Design review of a minibinder against a Deinococcus acyltransferase

Target, 1-acyl-sn-glycerol-3-phosphate acyltransferase from Deinococcus: MTDAKPANAAPRLIPFMYHLVVNTTRLPLLLRGQRVVALGRELIPATGRLVIAGGNHTSNMDPFIIAQTLPEGRRVQFMAKKELFKGPVGWIISGGGSFPVDRKKNDLGAIRNALRVLQAEGTLGIFPEGTRGGQELQGGTALLALKGKAPITPVWLNLKGRTWIVRFGEPIQPTGSVRELTERLDAAFDALDAQS

Starting binder, 80 residues: DEYDERLQESFDSALEEFEEAEEEGDEEEVKATKKRLKKILAKVLYGLDDEEVESFDVDDEEMDEALETLMKFNAALYRN

Co-folded model of the target and the binder:
């Protein structure tokens, strides 16, 4: 027998911890003489539920570099492999509202957490940890956006010299089938790549 | 939490049954286990409780696509 209805609360985001994480990640950039430039930041919807979808991978710092470019009040909660959530780093990231995904199984809890973020009118981050996520990653992103009824802001990240360039694209509305939305997301990543 | 763990265990069990049915060529059991997988997924995607899911129609193309998409998504999240 089931013991209780599922909890409806999004993964906890403690604003102090979130800003501690994001501002602390500015220090490694400063020490390396690196700066961050955001292009298309004005295209990001100011309010409401949102999926921010990364199209490429450059380093483990990518989610944090992107997070520091978001408009005031947008706090991104991202899905990341459960191995990242071990140890002191994991404790800090969890306090900022991000949550683990178990790659060894079909992690239904992670999917529910993602939808809860969107249902709470939050910002969900999905960032690849390989060169590019491909159709399967983009398919899952599309599914979450459709079920969460949230637009998708695609983002592309490059390091040119000592400048991190964070490029945001037009929001993609959560309409059509998973396949159709996946195709639109892929095209958006291709366009961002071409501009880079 | 305990609810998420129980739901996950039910899904994993149904998946094992589904895979066994496929290997044995038992078409009726394949359909039955796939329907159970989709009902569990519907609880996750639509926030349904056990009573609500009983009347939820999972026999459509959209639920088939969602199940396939979810199973691929976890594997793809961290591909290098």
């Amino acid at each position: 027998m089931t013991d209780a209805k599922p909890a409806n609360a999004a993964p906890r985001l403690i604003p102090f911890m979130y800003h501690l994480v994001v501002n602390t990640t500015r220090l490694p950039l400063l020490l390396r003489g690196q700066r961050v430039v955001a292009l298309g930041r004005e295209l990001i919807p100011a309010t409401g539920r949102l999926v921010i979808a990364g199209g490429n991978h450059t380093s483990n710092m990518d989610p944090f570099i992107i997070a520091q470019t978001l408009p005031e009040g947008r706090r991104v909660q991202f899905m990341a492999k459960k191995e990242l959530f071990k140890g002191p780093v994991g404790w800090i990231i969890s306090g900022g509202g991000s949550f683990p995904v178990d790659r060894k199984k079909n992690d239904l809890g992670a999917i529910r957490n993602a939808l809860r973020v969107l249902q709470a009118e939050g910002t969900l981050g999905i960032f690849p940890e390989g060169t590019r996520g491909g159709q399967e990653l983009q398919g899952g992103t599309a599914l979450l956006a459709l079920k969460g009824k949230a637009p998708i802001t695609p983002v592309w990240l490059n390091l040119k010299g000592r400048t991190w360039i964070v490029r945001f694209g037009e929001p993609i509305q959560p309409t059509g089938s998973v396949r159709e939305l996946t195709e639109r997301l892929d095209a958006a990543f291709d366009a961002l790549d071409a501009q880079s | 939490d305990e609810y998420d763990e129980r739901l996950q265990e039910s899904f994993d069990s149904a998946l094992e049954e589904f895979e066994e049915a496929e290997e044995e060529g038992d078409e009726e059991e394949v359909k039955a286990t796939k329907k159970r997988l989709k009902k569990i997924l519907a609880k996750v995607l639509y926030g349904l409780d056990d009573e609500e899911v009983e009347s939820f129609d999972v026999d459509d193309e959209e639920m088939d696509e969602a199940l396939e998409t979810l199973m691929k998504f976890n594997a793809a999240l961290y591909r290098n």

The site centred on a hydrophobic patch of the target that included Leu108, Ile111, Leu137, Leu143 and Leu144. Around it lay the target's charged Arg112, Glu136 and Lys147, and a polar loop from Arg103 to Asp107. The binder laid its fourth helix across the patch, with further contacts from its first and second helices. All structures and outcomes here were predicted by a model, and real binding may differ.

The first candidate was D4S/S13E, in the binder's first helix. Asp4 formed a salt bridge with target Arg112, while Ser13 had no lasting contact. Predicted affinity stayed about level, and the starting design remained the current lead. Ser4 hydrogen-bonded to Arg112 and binder Asp1 took over the salt bridge, which may have compensated. Glu13 found no partner.

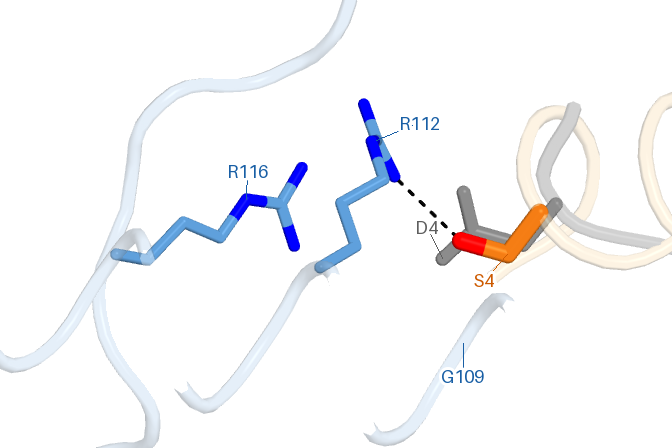
D4S near target Arg112 and Arg116, with the old side chain gray, the new one orange and target residues blue. Only one of the repeated predictions is pictured each time, with dashes for its possible hydrogen bonds; the discussion ignores those that don't recur across predictions.

L70F/Y78N changed the fourth helix. Leu70 rested against target Ile111, and Tyr78 reached target Ala80, Lys81, Val101, Arg103 and Glu129. The candidate was superior by the score and became the current lead. Phe70 covered target Asn106 and Leu108 as well as Ile111, whereas Asn78 kept only Arg103, hydrogen-bonding to its backbone. The broader ring at 70 may have outweighed the lost tyrosine contacts, though neither mutation was tested alone.

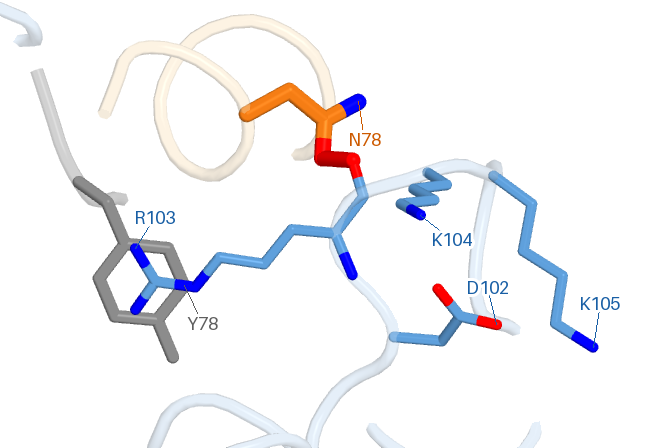
Y78N beside target Arg103 and Lys104, with the old binder laid onto the new pose.

In T69F/F73N, the original threonine touched target Gly139, Leu143 and Val178, and the phenylalanine sat among target Met79, Ile111, Leu137, Gly140 and Leu144. Predicted binding was far weaker. Phe69 kept Gly139 and Val178, but Asn73 only grazed target Glu136. A small polar amide probably could not replace the ring in this hydrophobic pocket.

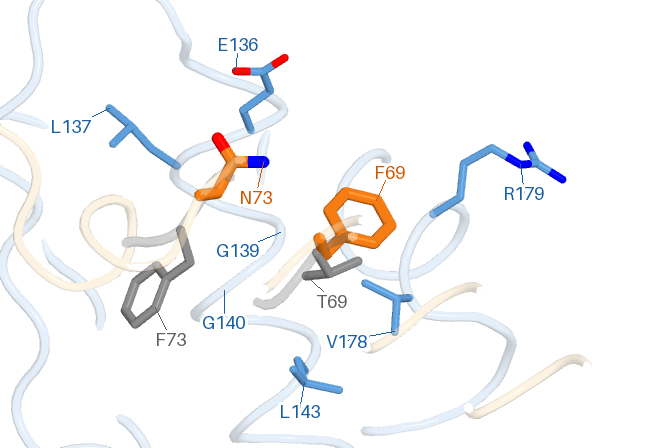
T69F/F73N with target Glu136, Leu137, Leu143 and Val178.

Next came E62L/F70Y. Binder Glu62 paired with target Lys147, and Phe70 lay on target Asn106, Leu108 and Ile111. Predicted affinity fell sharply. Leu62 hardly reached the lysine, while Tyr70 kept the same neighbours. The missing salt bridge was a plausible cause, as was the cost of placing a hydroxyl near hydrophobic side chains.

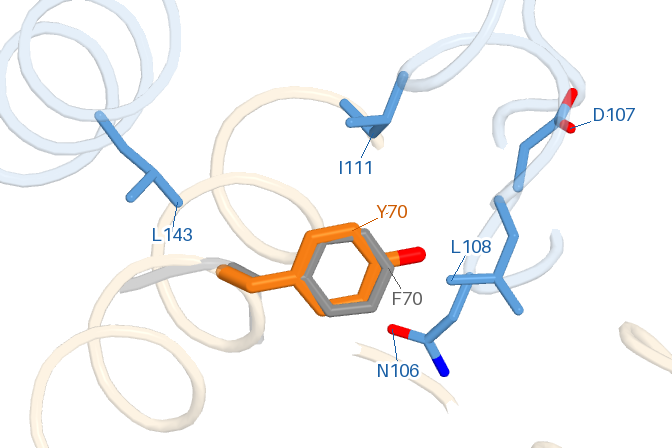
F70Y with target Asn106, Leu108 and Ile111.

Y3R/R79N altered both ends of the binder, where Tyr3 leaned on target Arg112 and Arg79 formed a salt bridge with target Glu136. By the score, little changed. Neither new residue held a steady contact, suggesting that these peripheral interactions were dispensable.

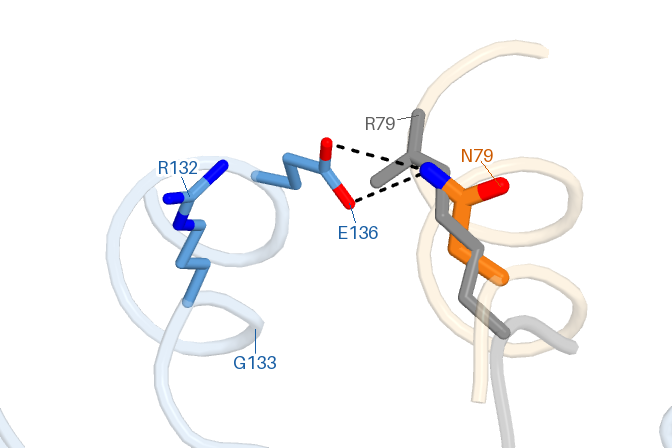
R79N near target Arg132 and Glu136.

Y3L/V44D replaced the same tyrosine along with Val44, which reached from the second helix to target Leu108, Ile111 and Arg112. This candidate was inferior by the score. Leu3 had no stable partner, and Asp44 formed a salt bridge with Arg112 but lost both hydrophobic neighbours. The new charge pair apparently did not repay the lost packing.

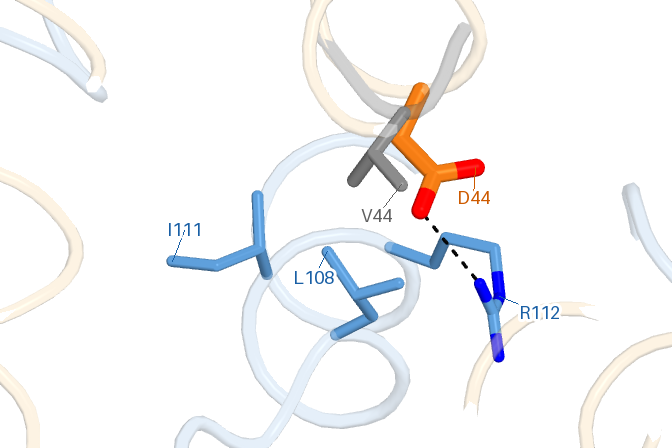
V44D with target Leu108, Ile111 and Arg112.

L7A/F73H involved Leu7, which only brushed target Leu108 and Arg112, and Phe73 in its hydrophobic pocket. Predicted binding weakened. Ala7 still skimmed Leu108, and His73 retained target Leu137 and Gly140 but lost Met79, Ile111 and Leu144. As with asparagine, a smaller and more polar side chain seemed to fill the pocket poorly.

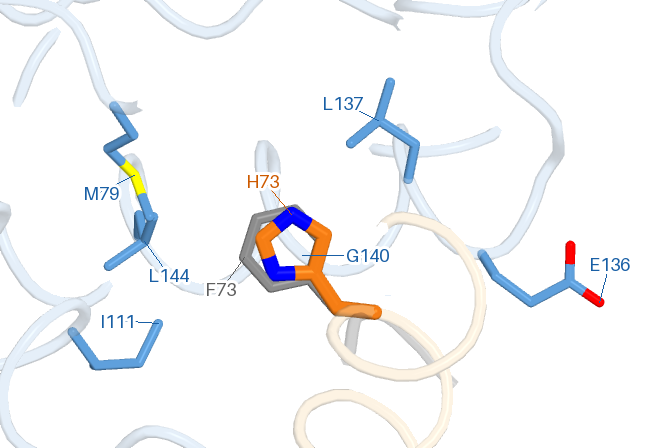
F73H among target Met79, Ile111, Leu137 and Leu144.

Two binder glutamates changed in E62M/E65V. Glu62 paired with target Lys147, while Glu65 touched target Val178 and hydrogen-bonded to the backbone of Arg179. A large fall in predicted affinity followed. Met62 and Val65 made only glancing contact with Lys147 and Val178, respectively. Nonpolar side chains could not reproduce either polar interaction, which probably explained the loss.

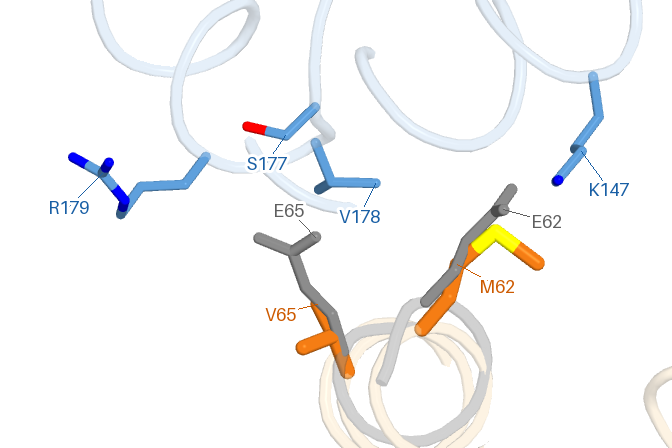
E62M/E65V with target Lys147, Val178 and Arg179.

L45S/R79L replaced Leu45, which lay against target Leu143 and Lys147, and Arg79, the partner of target Glu136. The result was far inferior by the score. Ser45 scarcely met target Leu115 and Lys147, and Leu79 just brushed target Arg103. Since other replacements of Arg79 were tolerated, lost hydrophobic packing at 45 was the likelier cause.

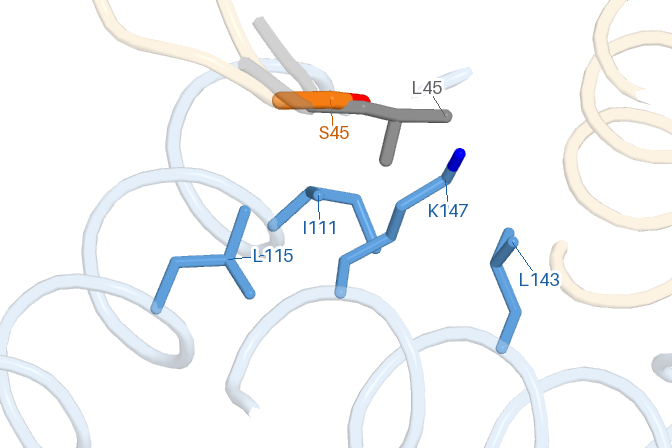
L45S with target Leu115, Leu143 and Lys147.

E9R/R79N combined a charge reversal at Glu9, which had no regular target contact, with removal of the arginine facing target Glu136. Predicted binding was essentially unchanged. Neither Arg9 nor Asn79 engaged the target, again suggesting that this salt bridge added little.

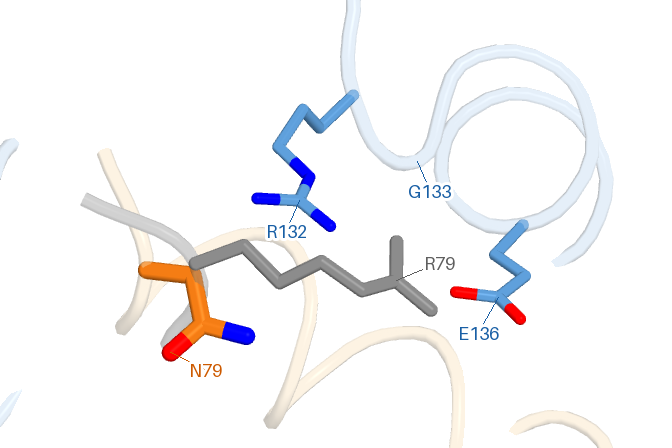
R79N beside target Arg132, Gly133 and Glu136.

A66H/N74S lay in the fourth helix. Ala66 barely reached target Leu143, while Asn74 touched target Asn106 and hydrogen-bonded to the backbone of Asp107. Predicted affinity rose, and both mutations joined L70F/Y78N in the current lead. His66 packed against target Leu143 and Lys147 and hydrogen-bonded to the lysine, while Ser74 hydrogen-bonded to Asn106. Histidine plausibly filled space that alanine had left open, although the serine may also have contributed.

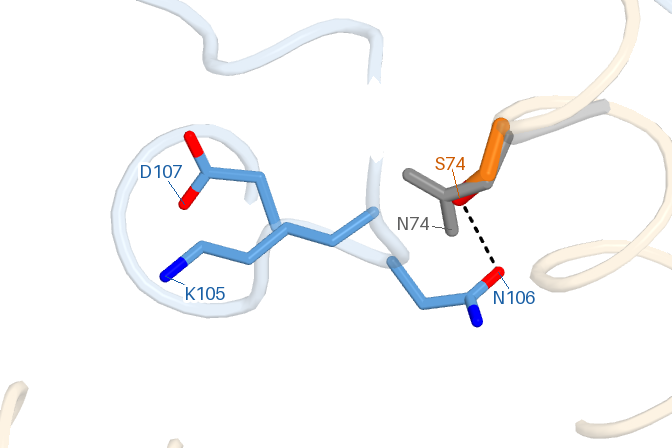
N74S beside target Lys105, Asn106 and Asp107.

Q8P/F70Q followed. Gln8 touched target Lys105 and Leu108 and hydrogen-bonded to the backbone of Asn106 and Leu108, while binder Phe70 covered target Asn106 to Leu108 and Ile111. Predicted binding was much weaker than for the current lead. Pro8 lost the hydrogen bonds, and Gln70 bonded to Asn106 but left Asp107 and Ile111. Both losses could have mattered, and proline may also have disturbed the first helix.

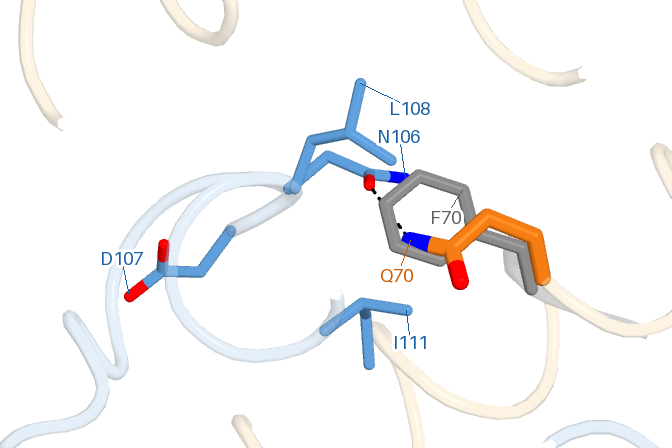
F70Q with target Asn106, Leu108 and Ile111.

Q8Y/N78S exchanged that same backbone-binding glutamine, together with Asn78, which rested on target Arg103. Predicted affinity fell. Tyr8 lay against target Leu108, Gly109 and Arg112 without hydrogen-bonding, and Ser78 made only faint contact with Arg103. Both replacements of Gln8 had thus removed its bonds to the target backbone, suggesting that the amide mattered more than bulk.

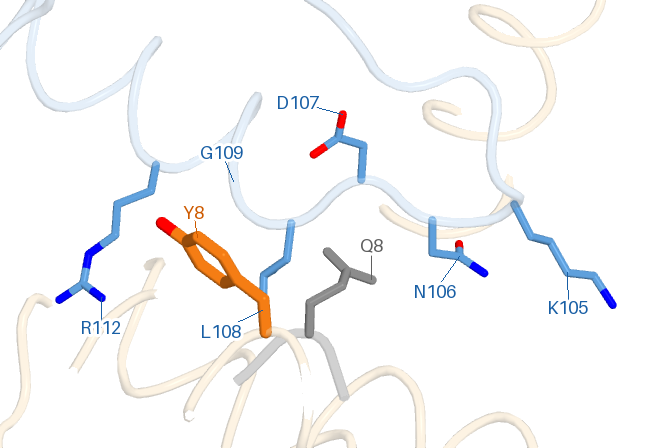
Q8Y with target Asn106, Leu108, Gly109 and Arg112.

In E65W/F70R, the outgoing glutamate was bonded to the backbone of target Arg179, and the phenylalanine lay over target Asn106 to Leu108 and Ile111. By the score, the candidate was greatly inferior. Trp65 traded the hydrogen bond for packing against target Val178, and binder His66 lost hold of target Lys147. Arg70 kept the ring's neighbours and added backbone hydrogen bonds, so its contacts did not explain the result, though a charge beside Leu108 and Ile111 may have been costly.

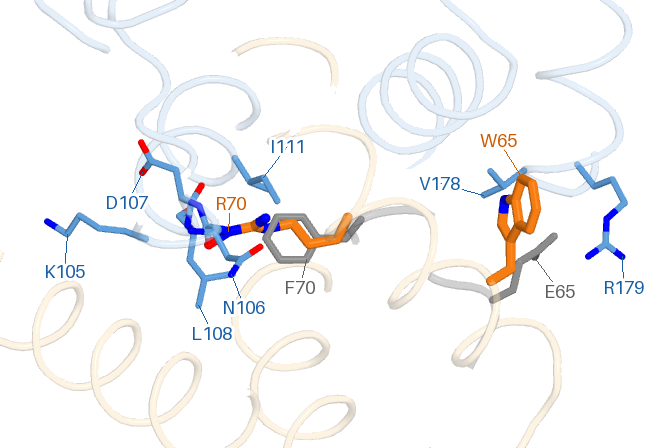
E65W/F70R with target Asn106, Leu108, Ile111, Val178 and Arg179.

D4E/M71L changed Asp4, by then paired with target Arg112 and Arg116, and Met71, which touched target Asn106. Predicted affinity held roughly steady. Glu4 preserved both salt bridges, while Leu71 drew back from Asn106. Either acid seemed to suit the arginines, and the methionine contact appeared minor.

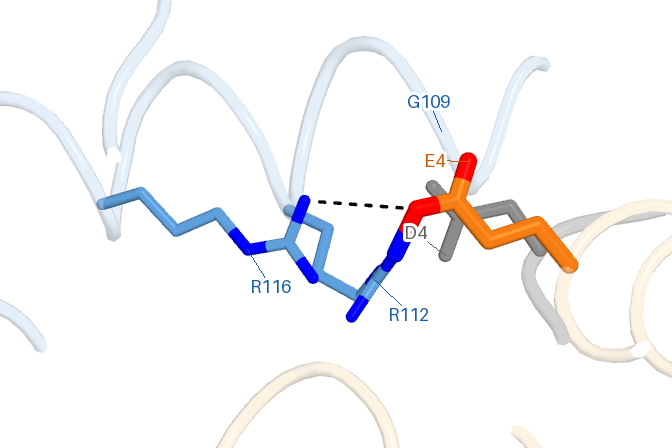
D4E near target Arg112 and Arg116.

H66A/F70L restored two starting residues. His66 had engaged target Leu143 and Lys147, and Phe70 had covered target Asn106 to Leu108 and Ile111. Predicted binding was weaker. Ala66 lost the lysine and only grazed Leu143, while Leu70 no longer reached target Asp107. This supported a role for the larger side chains without separating their contributions.

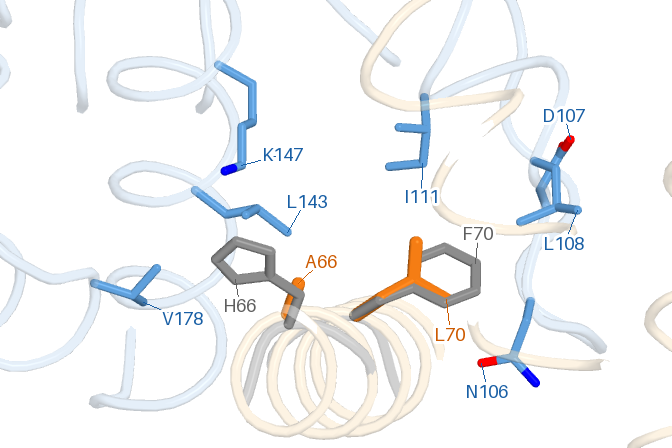
H66A/F70L with target Asp107, Leu108, Ile111, Leu143 and Lys147.

M71L/R79N replaced the methionine beside target Asn106 and the arginine paired with target Glu136. The candidate was about equal to the current lead by the score. Leu71 made slight contact with Asn106 and Asn79 had no steady partner, consistent with both positions being secondary.

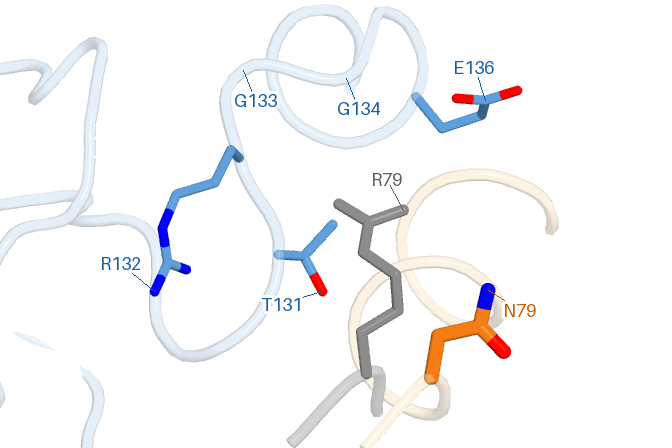
R79N near target Thr131, Arg132 and Glu136.

D49T/R79G altered Asp49, a binder loop residue with no persistent contact, and again the partner of target Glu136. There was no clear shift in predicted affinity. Thr49 touched target Lys5, away from the main patch, and Gly79 made no lasting contact. Neither difference seemed to carry much weight.

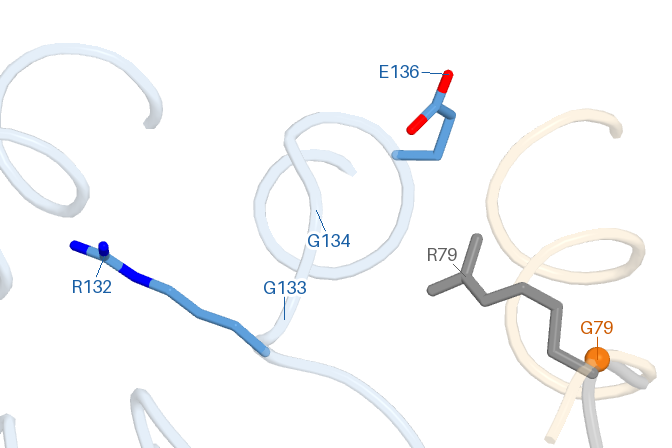
R79G near target Arg132, Gly133 and Glu136.

The best design carried A66H/L70F/N74S/Y78N. It was far superior to the start by the score, and its interface was predicted with confidence.

Final sequence: DEYDERLQESFDSALEEFEEAEEEGDEEEVKATKKRLKKILAKVLYGLDDEEVESFDVDDEEMDEHLETFMKFSAALNRN

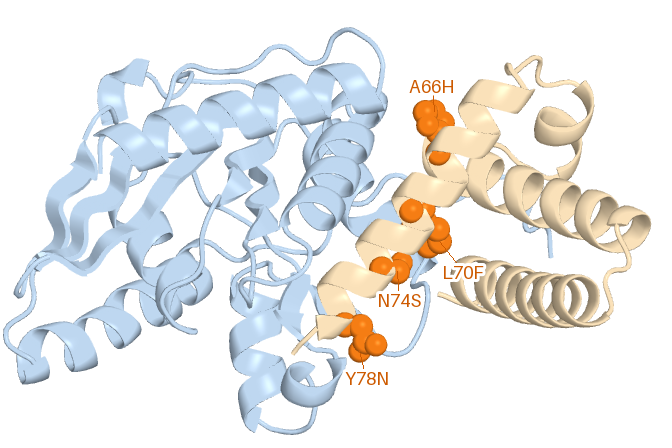
The final complex, with the target pale blue, the binder pale orange and the side chains of A66H/L70F/N74S/Y78N as orange spheres.

The predictions favored a hydrophobic centre built from the binder's fourth and second helices. Phe73 filled the pocket around target Ile111, Leu137 and Leu144, and Phe70 covered target Leu108 and the adjoining loop. Aliphatic Val44 and Leu45 extended this surface across target Leu108, Ile111 and Leu143. Because mutations came in pairs, the role of each position remained an inference.

Around that centre, the predictions favored specific polar partners: Gln8 for the backbone of target Asn106 and Leu108, Glu62 and His66 for target Lys147, and Glu65 for the backbone of target Arg179. Small polar residues at binder positions 74 and 78 suited the target loop. Binder positions 3, 4, 9, 13, 49, 71 and 79 each accepted at least one replacement with little effect.

The changes to avoid, on these predictions, were polar or charged side chains at binder positions 44, 45, 70 and 73, hydrophobic replacements of the glutamates at 62 and 65, and loss of the glutamine at 8. Candidates that gained a salt bridge or hydrogen bond at the expense of a central hydrophobic side chain still had weaker predicted binding.